Reading a nanobody interface on a DUF3791 protein

The surface this nanobody covers is mostly helical, with acidic side chains surrounding a hydrophobic patch and loops contributing at the edges. It belongs to a DUF3791 domain-containing protein from Bacteroidales. All structures and binding outcomes here come from computation, not measurement.

Target sequence: MSEDGKMAMQANKSANVIKAICELYGVSLQEAVDAYYQSDTSELIEDGVADLQCRSDKYLATIIWEEHNEGKRIY

Starting nanobody: QVQLVESGGGSVQPGESLRLSCQASGRIFIIIYMAWYRQAPGKQRELVARIARSGRIKYGDSAWGRFTISRDNTRNTVYLQMTSLNVEDTAVYYCNGFIIPEDPSEGAGNYWGRGTQVTVSS

Folding the sequences together gives this model.
Amino acid sequence: MSEDGKMAMQANKSANVIKAICELYGVSLQEAVDAYYQSDTSELIEDGVADLQCRSDKYLATIIWEEHNEGKRIY
Amino acid sequence: QVQLVESGGGSVQPGESLRLSCQASGRIFIIIYMAWYRQAPGKQRELVARIARSGRIKYGDSAWGRFTISRDNTRNTVYLQMTSLNVEDTAVYYCNGFIIPEDPSEGAGNYWGRGTQVTVSS
Repeated sequence: MSEDGKMAMQANKSANVIKAICELYGVSLQEAVDAYYQSDTSELIEDGVADLQCRSDKYLATIIWEEHNEGKRIY
Repeated sequence: QVQLVESGGGSVQPGESLRLSCQASGRIFIIIYMAWYRQAPGKQRELVARIARSGRIKYGDSAWGRFTISRDNTRNTVYLQMTSLNVEDTAVYYCNGFIIPEDPSEGAGNYWGRGTQVTVSS
């Protein structure tokens, strides 16, 4: 796969996961973007760790949203 | 089944050091991050330190300058090196991991150890 093809695929994946966050949780685009880019999970997706980028957009959105909520949890 | 087991807690005198360890076991697909939290009697559980798989580290206010988190990637183990301990560090220290298990029925998310007591007294 060409370098341009890799960049296009990566850009599509992040956008699709962010969109899935909006759809699943009814949050604003800005909140979904923040949850995605503040997460450690998105770093692993973008780096291809353990082929995480091959999991569905909705599955990854659930993981990222759970990570986001844990950052806000009061014990 | 994914489990987190802490070790290394105990009683020490002010100014001394302790090193806590936590190992994640079970059928794990990936660990997103591991962390240490603590809870003193009557207080909320608070973040001490967190280390992501990427190596990114975040320290809570209580740990700044005195505690160091590190991990052994090959053993799914995280460590907390605590120095210059004082009475205010007395608490139960909990290991936490944000983990995706191999078995999807176990559920991805936060896993917690049972905690290890750290007591600092003269």

Numbering runs sequentially along each chain, without an antibody scheme. Changed residues belong to the binder, and the residues they touch to the target. Each mutant is built on and compared with the reference, the best design so far.

Are phenylalanine in place of Tyr33, proline in place of Ala108 and isoleucine in place of Asn110 likely to harm binding? Tyr33 rests on Glu67, Ala108 grazes Tyr59 and Ile63, and Asn110 hydrogen-bonds to Glu70. Yes, they are likely harmful. No reliable pose emerges, but removing polar groups beside glutamates may contribute.

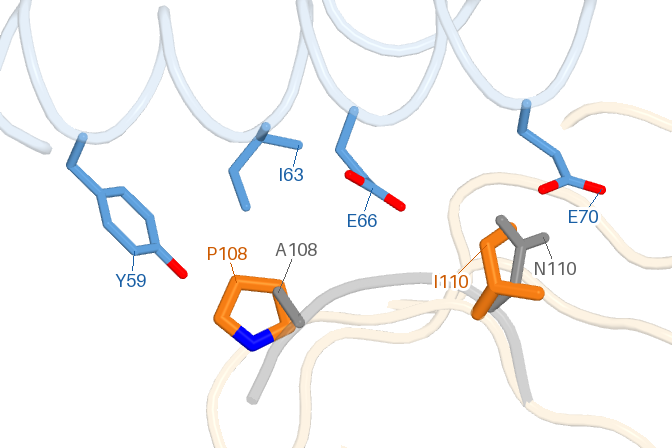
Isoleucine in place of Asn110 and proline in place of Ala108, overlaid on the reference pose near Ile63 and Glu70, with old side chains gray, new ones orange and target residues blue. These views use one predicted model apiece and draw its polar contacts as dashes; some don't hold up in repeat predictions, and the text doesn't count them.

Which way would binding move with leucine in place of both Arg56 and Phe98, and alanine in place of Gly109? Arg56 forms salt bridges with Asp40 and Glu43, Phe98 lies against Ile63, Glu66 and Glu67, and Gly109 brushes Glu66. Downward, most likely. The pose is uncertain, though leucine cannot supply arginine's charge or phenylalanine's flat face.

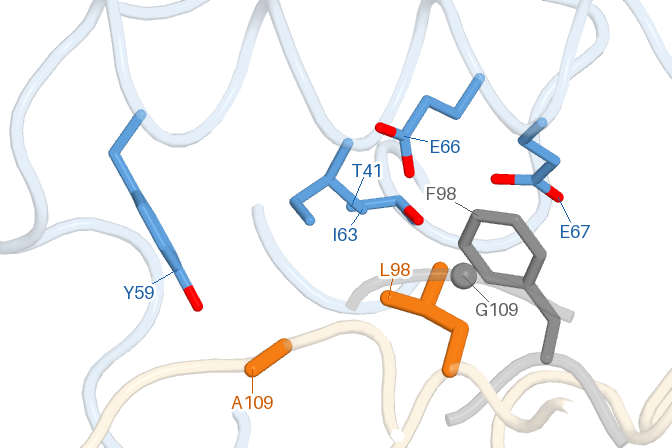
Leucine in place of Phe98 and alanine in place of Gly109, near Ile63, Glu66 and Glu67.

Assume aspartate in place of Tyr33, threonine in place of Ser54, which hydrogen-bonds to Glu43, and phenylalanine in place of Asn110. Is binding predicted to drop? Yes, it is. The binder cannot be placed confidently; repulsion between the new aspartate and the target's Glu67 is one possible cause.

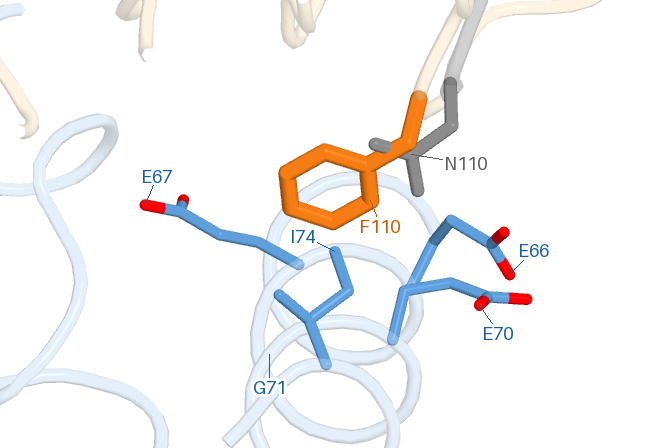
Phenylalanine in place of Asn110, near Glu66, Glu67 and Glu70.

Are valine in place of Ile32, serine in place of Ala52 and tyrosine in place of Arg53 likely to be harmful? Ile32 touches Asp40 and Leu44, Ala52 touches Asp40, and Arg53 lies on Leu44 and Val49. No, predicted binding improves greatly, and this mutant becomes the reference. Valine and tyrosine keep the same partners, while serine only skims Asp40. A ring may suit Leu44 and Val49 better than a charged chain, though no change is tested alone.

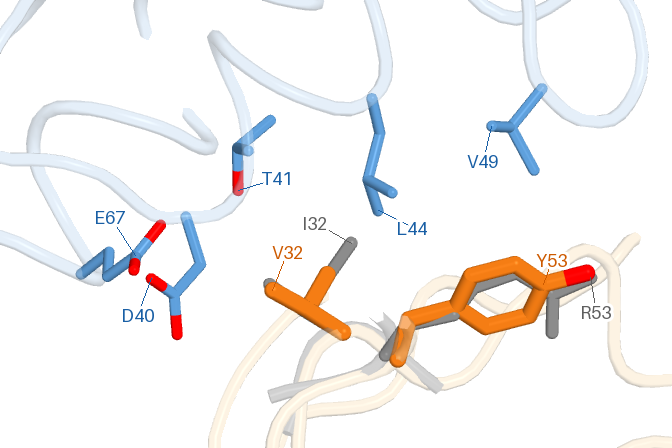
Valine in place of Ile32 and tyrosine in place of Arg53, near Asp40, Leu44 and Val49.

Suppose the reference acquires phenylalanine in place of Tyr53 and valine in place of Ile100, which now reaches Leu52 and Ile63. Where would binding go? Probably down. Phenylalanine still covers Leu44 and Val49, but the shorter valine loses Leu52. Either that gap or the missing tyrosine hydroxyl could be responsible.

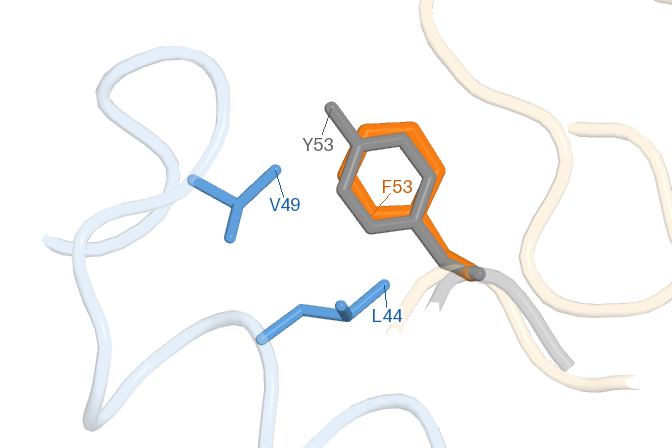
Phenylalanine in place of Tyr53, beside Leu44 and Val49.

Assume leucine in place of both Phe29, which leans on Ala50, Leu52 and Arg55, and Glu106, which has no lasting contact. Is binding predicted to drop? No, it is predicted to rise, and both changes are carried forward. Leu29 retains just Ala50 and Leu106 stays clear of the target, so contacts do not explain the gain. Shedding negative charge near an acidic target might help.

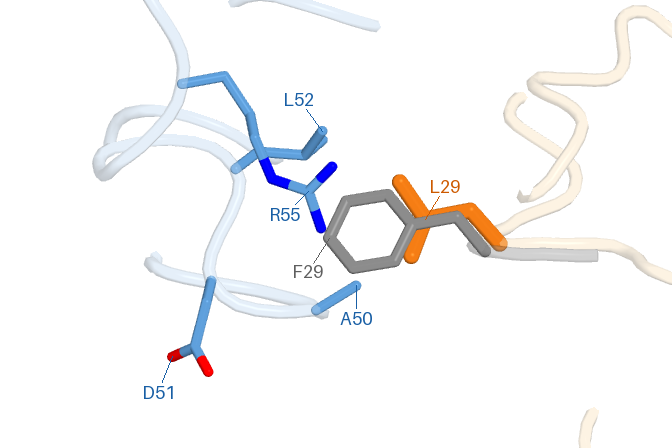
Leucine in place of Phe29, near Ala50, Leu52 and Arg55.

Is binding likely to suffer with lysine in place of both Tyr33 and Phe98, whose rings share Glu67, and tryptophan in place of Tyr53, over Leu44 and Val49? Yes, the predicted loss is large. Yet Lys33 forms salt bridges with Asp40, Glu67 and Glu70, while Lys98 pairs with Glu70 and hydrogen-bonds to Ile63's backbone. Trp53 keeps the tyrosine's partners, and the binder's Ile100 gains Tyr59. Charge pairing may not repay the cost of burying lysines and losing aromatic packing.

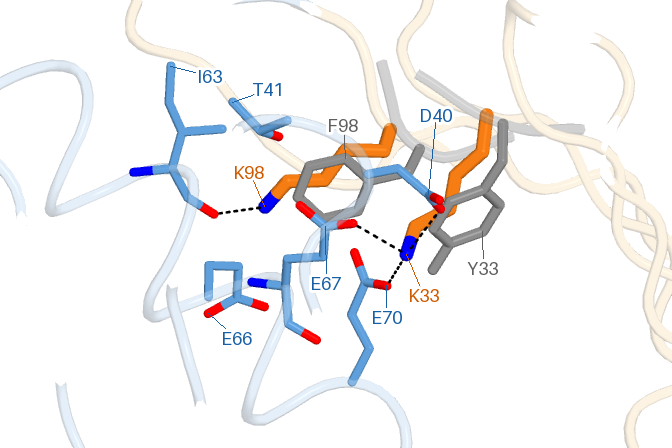
Lysine in place of Phe98 and Tyr33, near Asp40, Ile63, Glu67 and Glu70.

Which direction would binding take with proline in place of Ile30, leucine in place of Tyr33 and tryptophan in place of Tyr53? Ile30 sits on Leu44, Val49 and Ala50, and the tyrosines on Glu67 and the Leu44–Val49 pair, respectively. Steeply downward, most likely. No dependable pose results; proline might distort CDR1, which also loses its tyrosine ring.

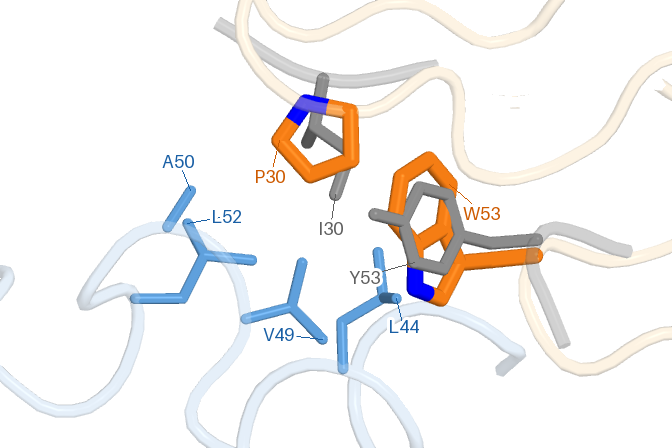
Proline in place of Ile30 and tryptophan in place of Tyr53, near Leu44, Val49 and Ala50.

Assume tryptophan in place of Phe98, against Ile63, Glu66 and Glu67, and leucine in place of Pro101, which grazes Tyr59. Is binding predicted to fall? Yes, sharply. Trp98 trades Ile63 for Glu70, and Leu101 still only grazes Tyr59. The binder's Asn110 gains a hydrogen bond to Tyr75, but its Pro104 leaves Tyr59. A larger ring or the loss of proline's rigidity may shift CDR3.

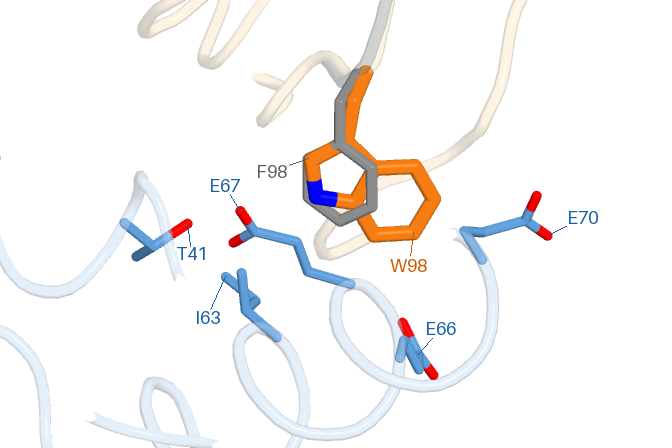
Tryptophan in place of Phe98, near Ile63, Glu66, Glu67 and Glu70.

Are phenylalanine in place of Ile30, asparagine in place of Arg56 and lysine in place of Ala108 likely to hurt? These positions meet the hydrophobic patch, the Asp40–Glu43 pair and Ile63, respectively. Yes, probably severely. Phe30 loses Ala50 and Asn56 makes no salt bridges, although Lys108 adds Thr62 and the binder's Ser52 settles on Asp40. In CDR3, Ile100 loses Leu52 and Pro104 loses Tyr59. Weaker charge pairing and disturbed packing may both contribute.

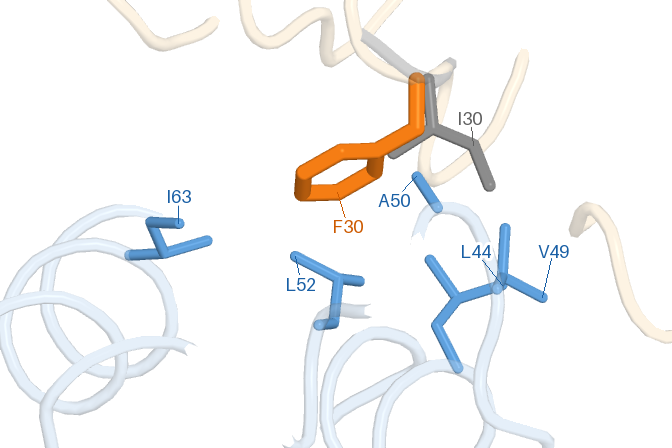
Phenylalanine in place of Ile30, near Leu44, Val49 and Ala50.

Where would binding move with lysine in place of Ser52, which skims Asp40, plus arginine in place of Phe98 and methionine in place of Ile100, both on Ile63? Far downward, most likely. The pose is unresolved; these long, flexible side chains may fit poorly despite the added positive charge.

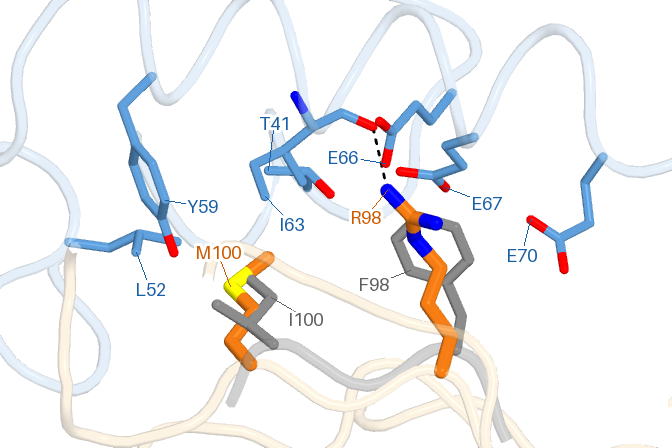
Arginine in place of Phe98 and methionine in place of Ile100, near Leu52, Ile63 and Glu67.

Assume tryptophan in place of Val32, against Asp40 and Leu44, and arginine in place of Ser54, hydrogen-bonded to Glu43. Is binding predicted to drop? Yes, heavily. No trustworthy pose is found, but both replacements are much larger, so crowding is plausible.

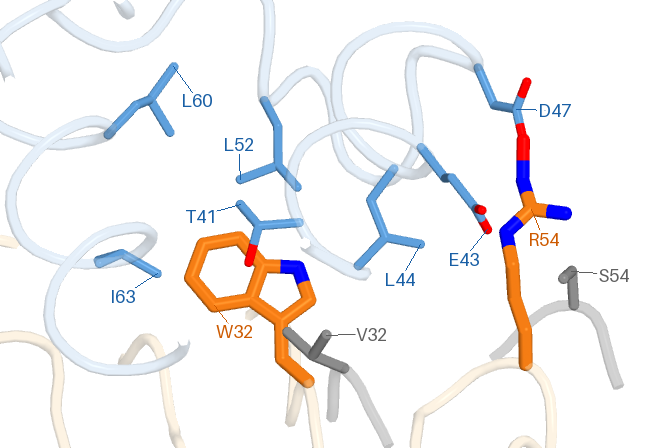
Tryptophan in place of Val32 and arginine in place of Ser54, near Glu43 and Leu44.

Are glycine in place of Tyr33, serine in place of Arg50 and alanine in place of Pro101 likely to be harmful? Tyr33 rests on Glu67, Arg50 forms a salt bridge with Asp40, and Pro101 brushes Tyr59. Yes, predicted binding weakens. Gly33 and Ser50 lose steady contact, plausibly because they are too short, while Ala101 still brushes Tyr59. The binder's Ser52 moves onto Asp40, and its Pro104 leaves Tyr59.

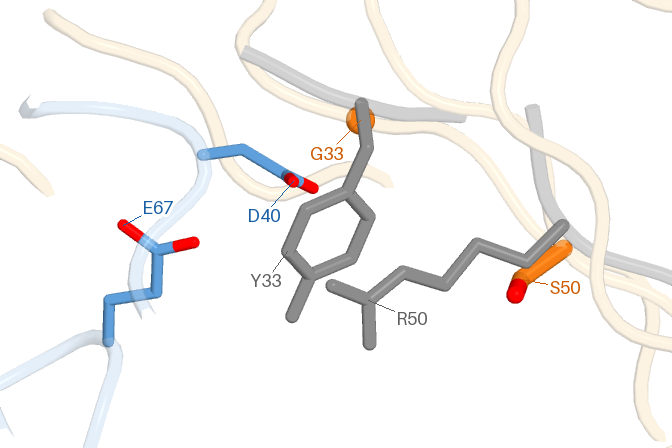
Glycine in place of Tyr33 and serine in place of Arg50, near Asp40 and Glu67.

What would happen to binding with tyrosine in place of Ile30, leucine in place of Ile100 and tryptophan in place of Pro104? The isoleucines sit on the hydrophobic patch, and the proline on Tyr59. It would most likely plunge. The binder's placement is uncertain; added bulk and altered branching may spoil the fit.

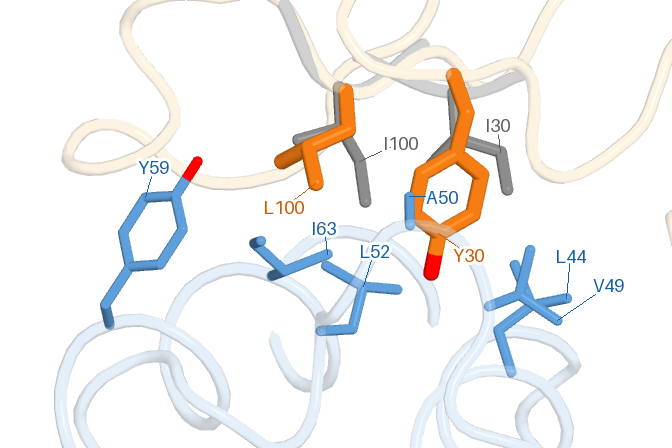
Tyrosine in place of Ile30 and leucine in place of Ile100, overlaid on the reference pose near Leu44, Leu52 and Ile63.

Assume valine in place of Ile30, asparagine in place of Ser54 and alanine in place of Asn110. Ile30 touches Leu44, Val49 and Ala50, while the others hydrogen-bond to Glu43 and Glu70, respectively. Is binding predicted to drop? No, it is predicted to rise, making this the reference. Val30 keeps only Leu44, Asn54 preserves the bond to Glu43, and Ala110 rests on Glu70 without a hydrogen bond. That bond seems dispensable, though the contacts leave the gain unexplained.

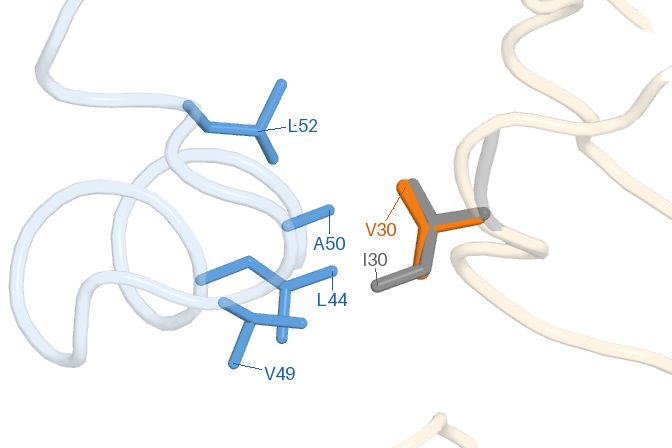
Valine in place of Ile30, near Leu44, Val49 and Ala50.

Are aspartate in place of Leu29, phenylalanine in place of Val30 and valine in place of Phe98 likely to do harm? Leu29 now touches Ala50 and Arg55, Val30 touches Leu44, and Phe98 spans Ile63, Glu66, Glu67 and Glu70. Yes, a large loss is predicted. No convincing pose appears; valine probably cannot fill the ring's space, and Phe30 may crowd its neighbors.

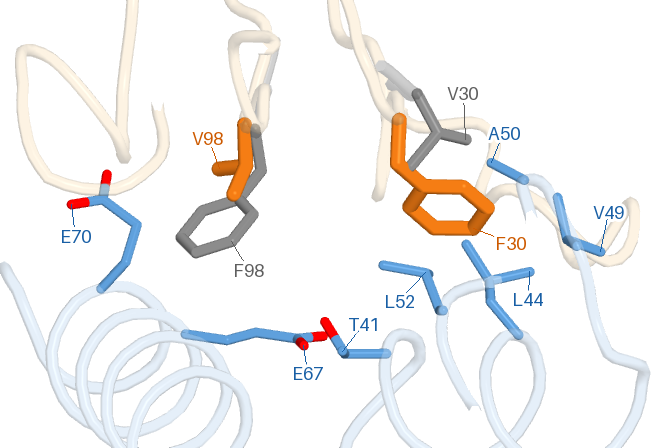
Valine in place of Phe98 and phenylalanine in place of Val30, overlaid on the reference pose near Leu44, Glu67 and Glu70.

Which way would binding move with lysine in place of Leu29, histidine in place of Tyr53 and proline in place of Asn54? These touch Ala50 and Arg55, Leu44 and Val49, and Glu43, respectively. Probably nowhere; it stays about level, and the reference stands. Lys29 hydrogen-bonds to Ala50's backbone but approaches the like-charged Arg55. His53 keeps the ring contacts, Pro54 gives up the hydrogen bond, and the binder's Val30 leaves Leu44. Gains and losses may cancel.

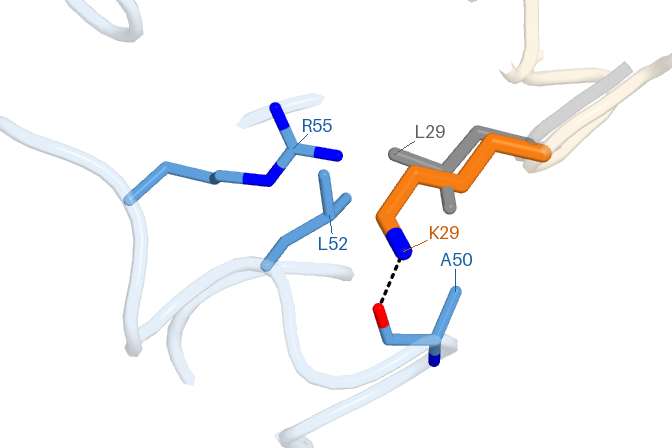
Lysine in place of Leu29, near Ala50, Leu52 and Arg55.

The best design carries Leu29, Val30, Val32, Ser52, Tyr53, Asn54, Leu106 and Ala110. It has a confidently modelled interface and is predicted to bind far better than the start.

Final nanobody: QVQLVESGGGSVQPGESLRLSCQASGRILVIVYMAWYRQAPGKQRELVARISYNGRIKYGDSAWGRFTISRDNTRNTVYLQMTSLNVEDTAVYYCNGFIIPEDPSLGAGAYWGRGTQVTVSS

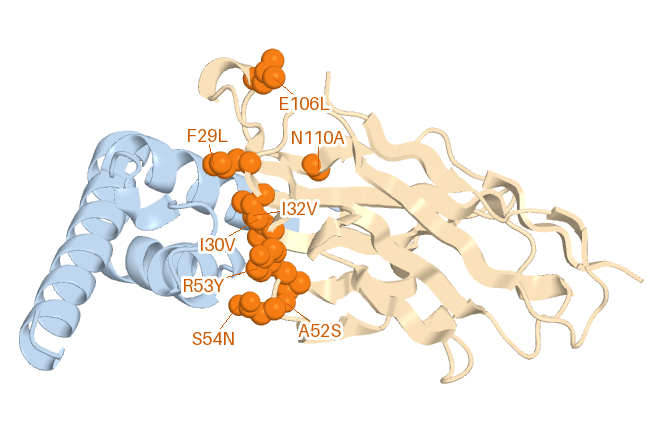
The final complex, with the target pale blue, the binder pale orange and side chains that differ from the start as orange spheres.

What does this target want? With the caveat that changes come in groups, the predictions favor compact aliphatic residues at binder positions 29, 30 and 32, around the target's Ala50 and Leu44, and a tyrosine at 53 over Leu44 and Val49. They favor keeping the binder's Tyr33, Phe98 and Ile100 against the stretch from Leu52 to Glu70, since every mutant replacing one of them fares worse.

The target's Asp40 and Glu43 appear to suit the binder's Arg50 and Arg56, with a small hydrogen-bond donor at 54. Alanine suffices at binder position 110, while Pro104 rests on the target's Tyr59 and framework residues Arg45 and Trp112 on its Tyr75. The predictions discourage bulky rings at binder positions 30 and 32, and trading the aromatics at 33 and 98 for positive charges, however acidic the surface.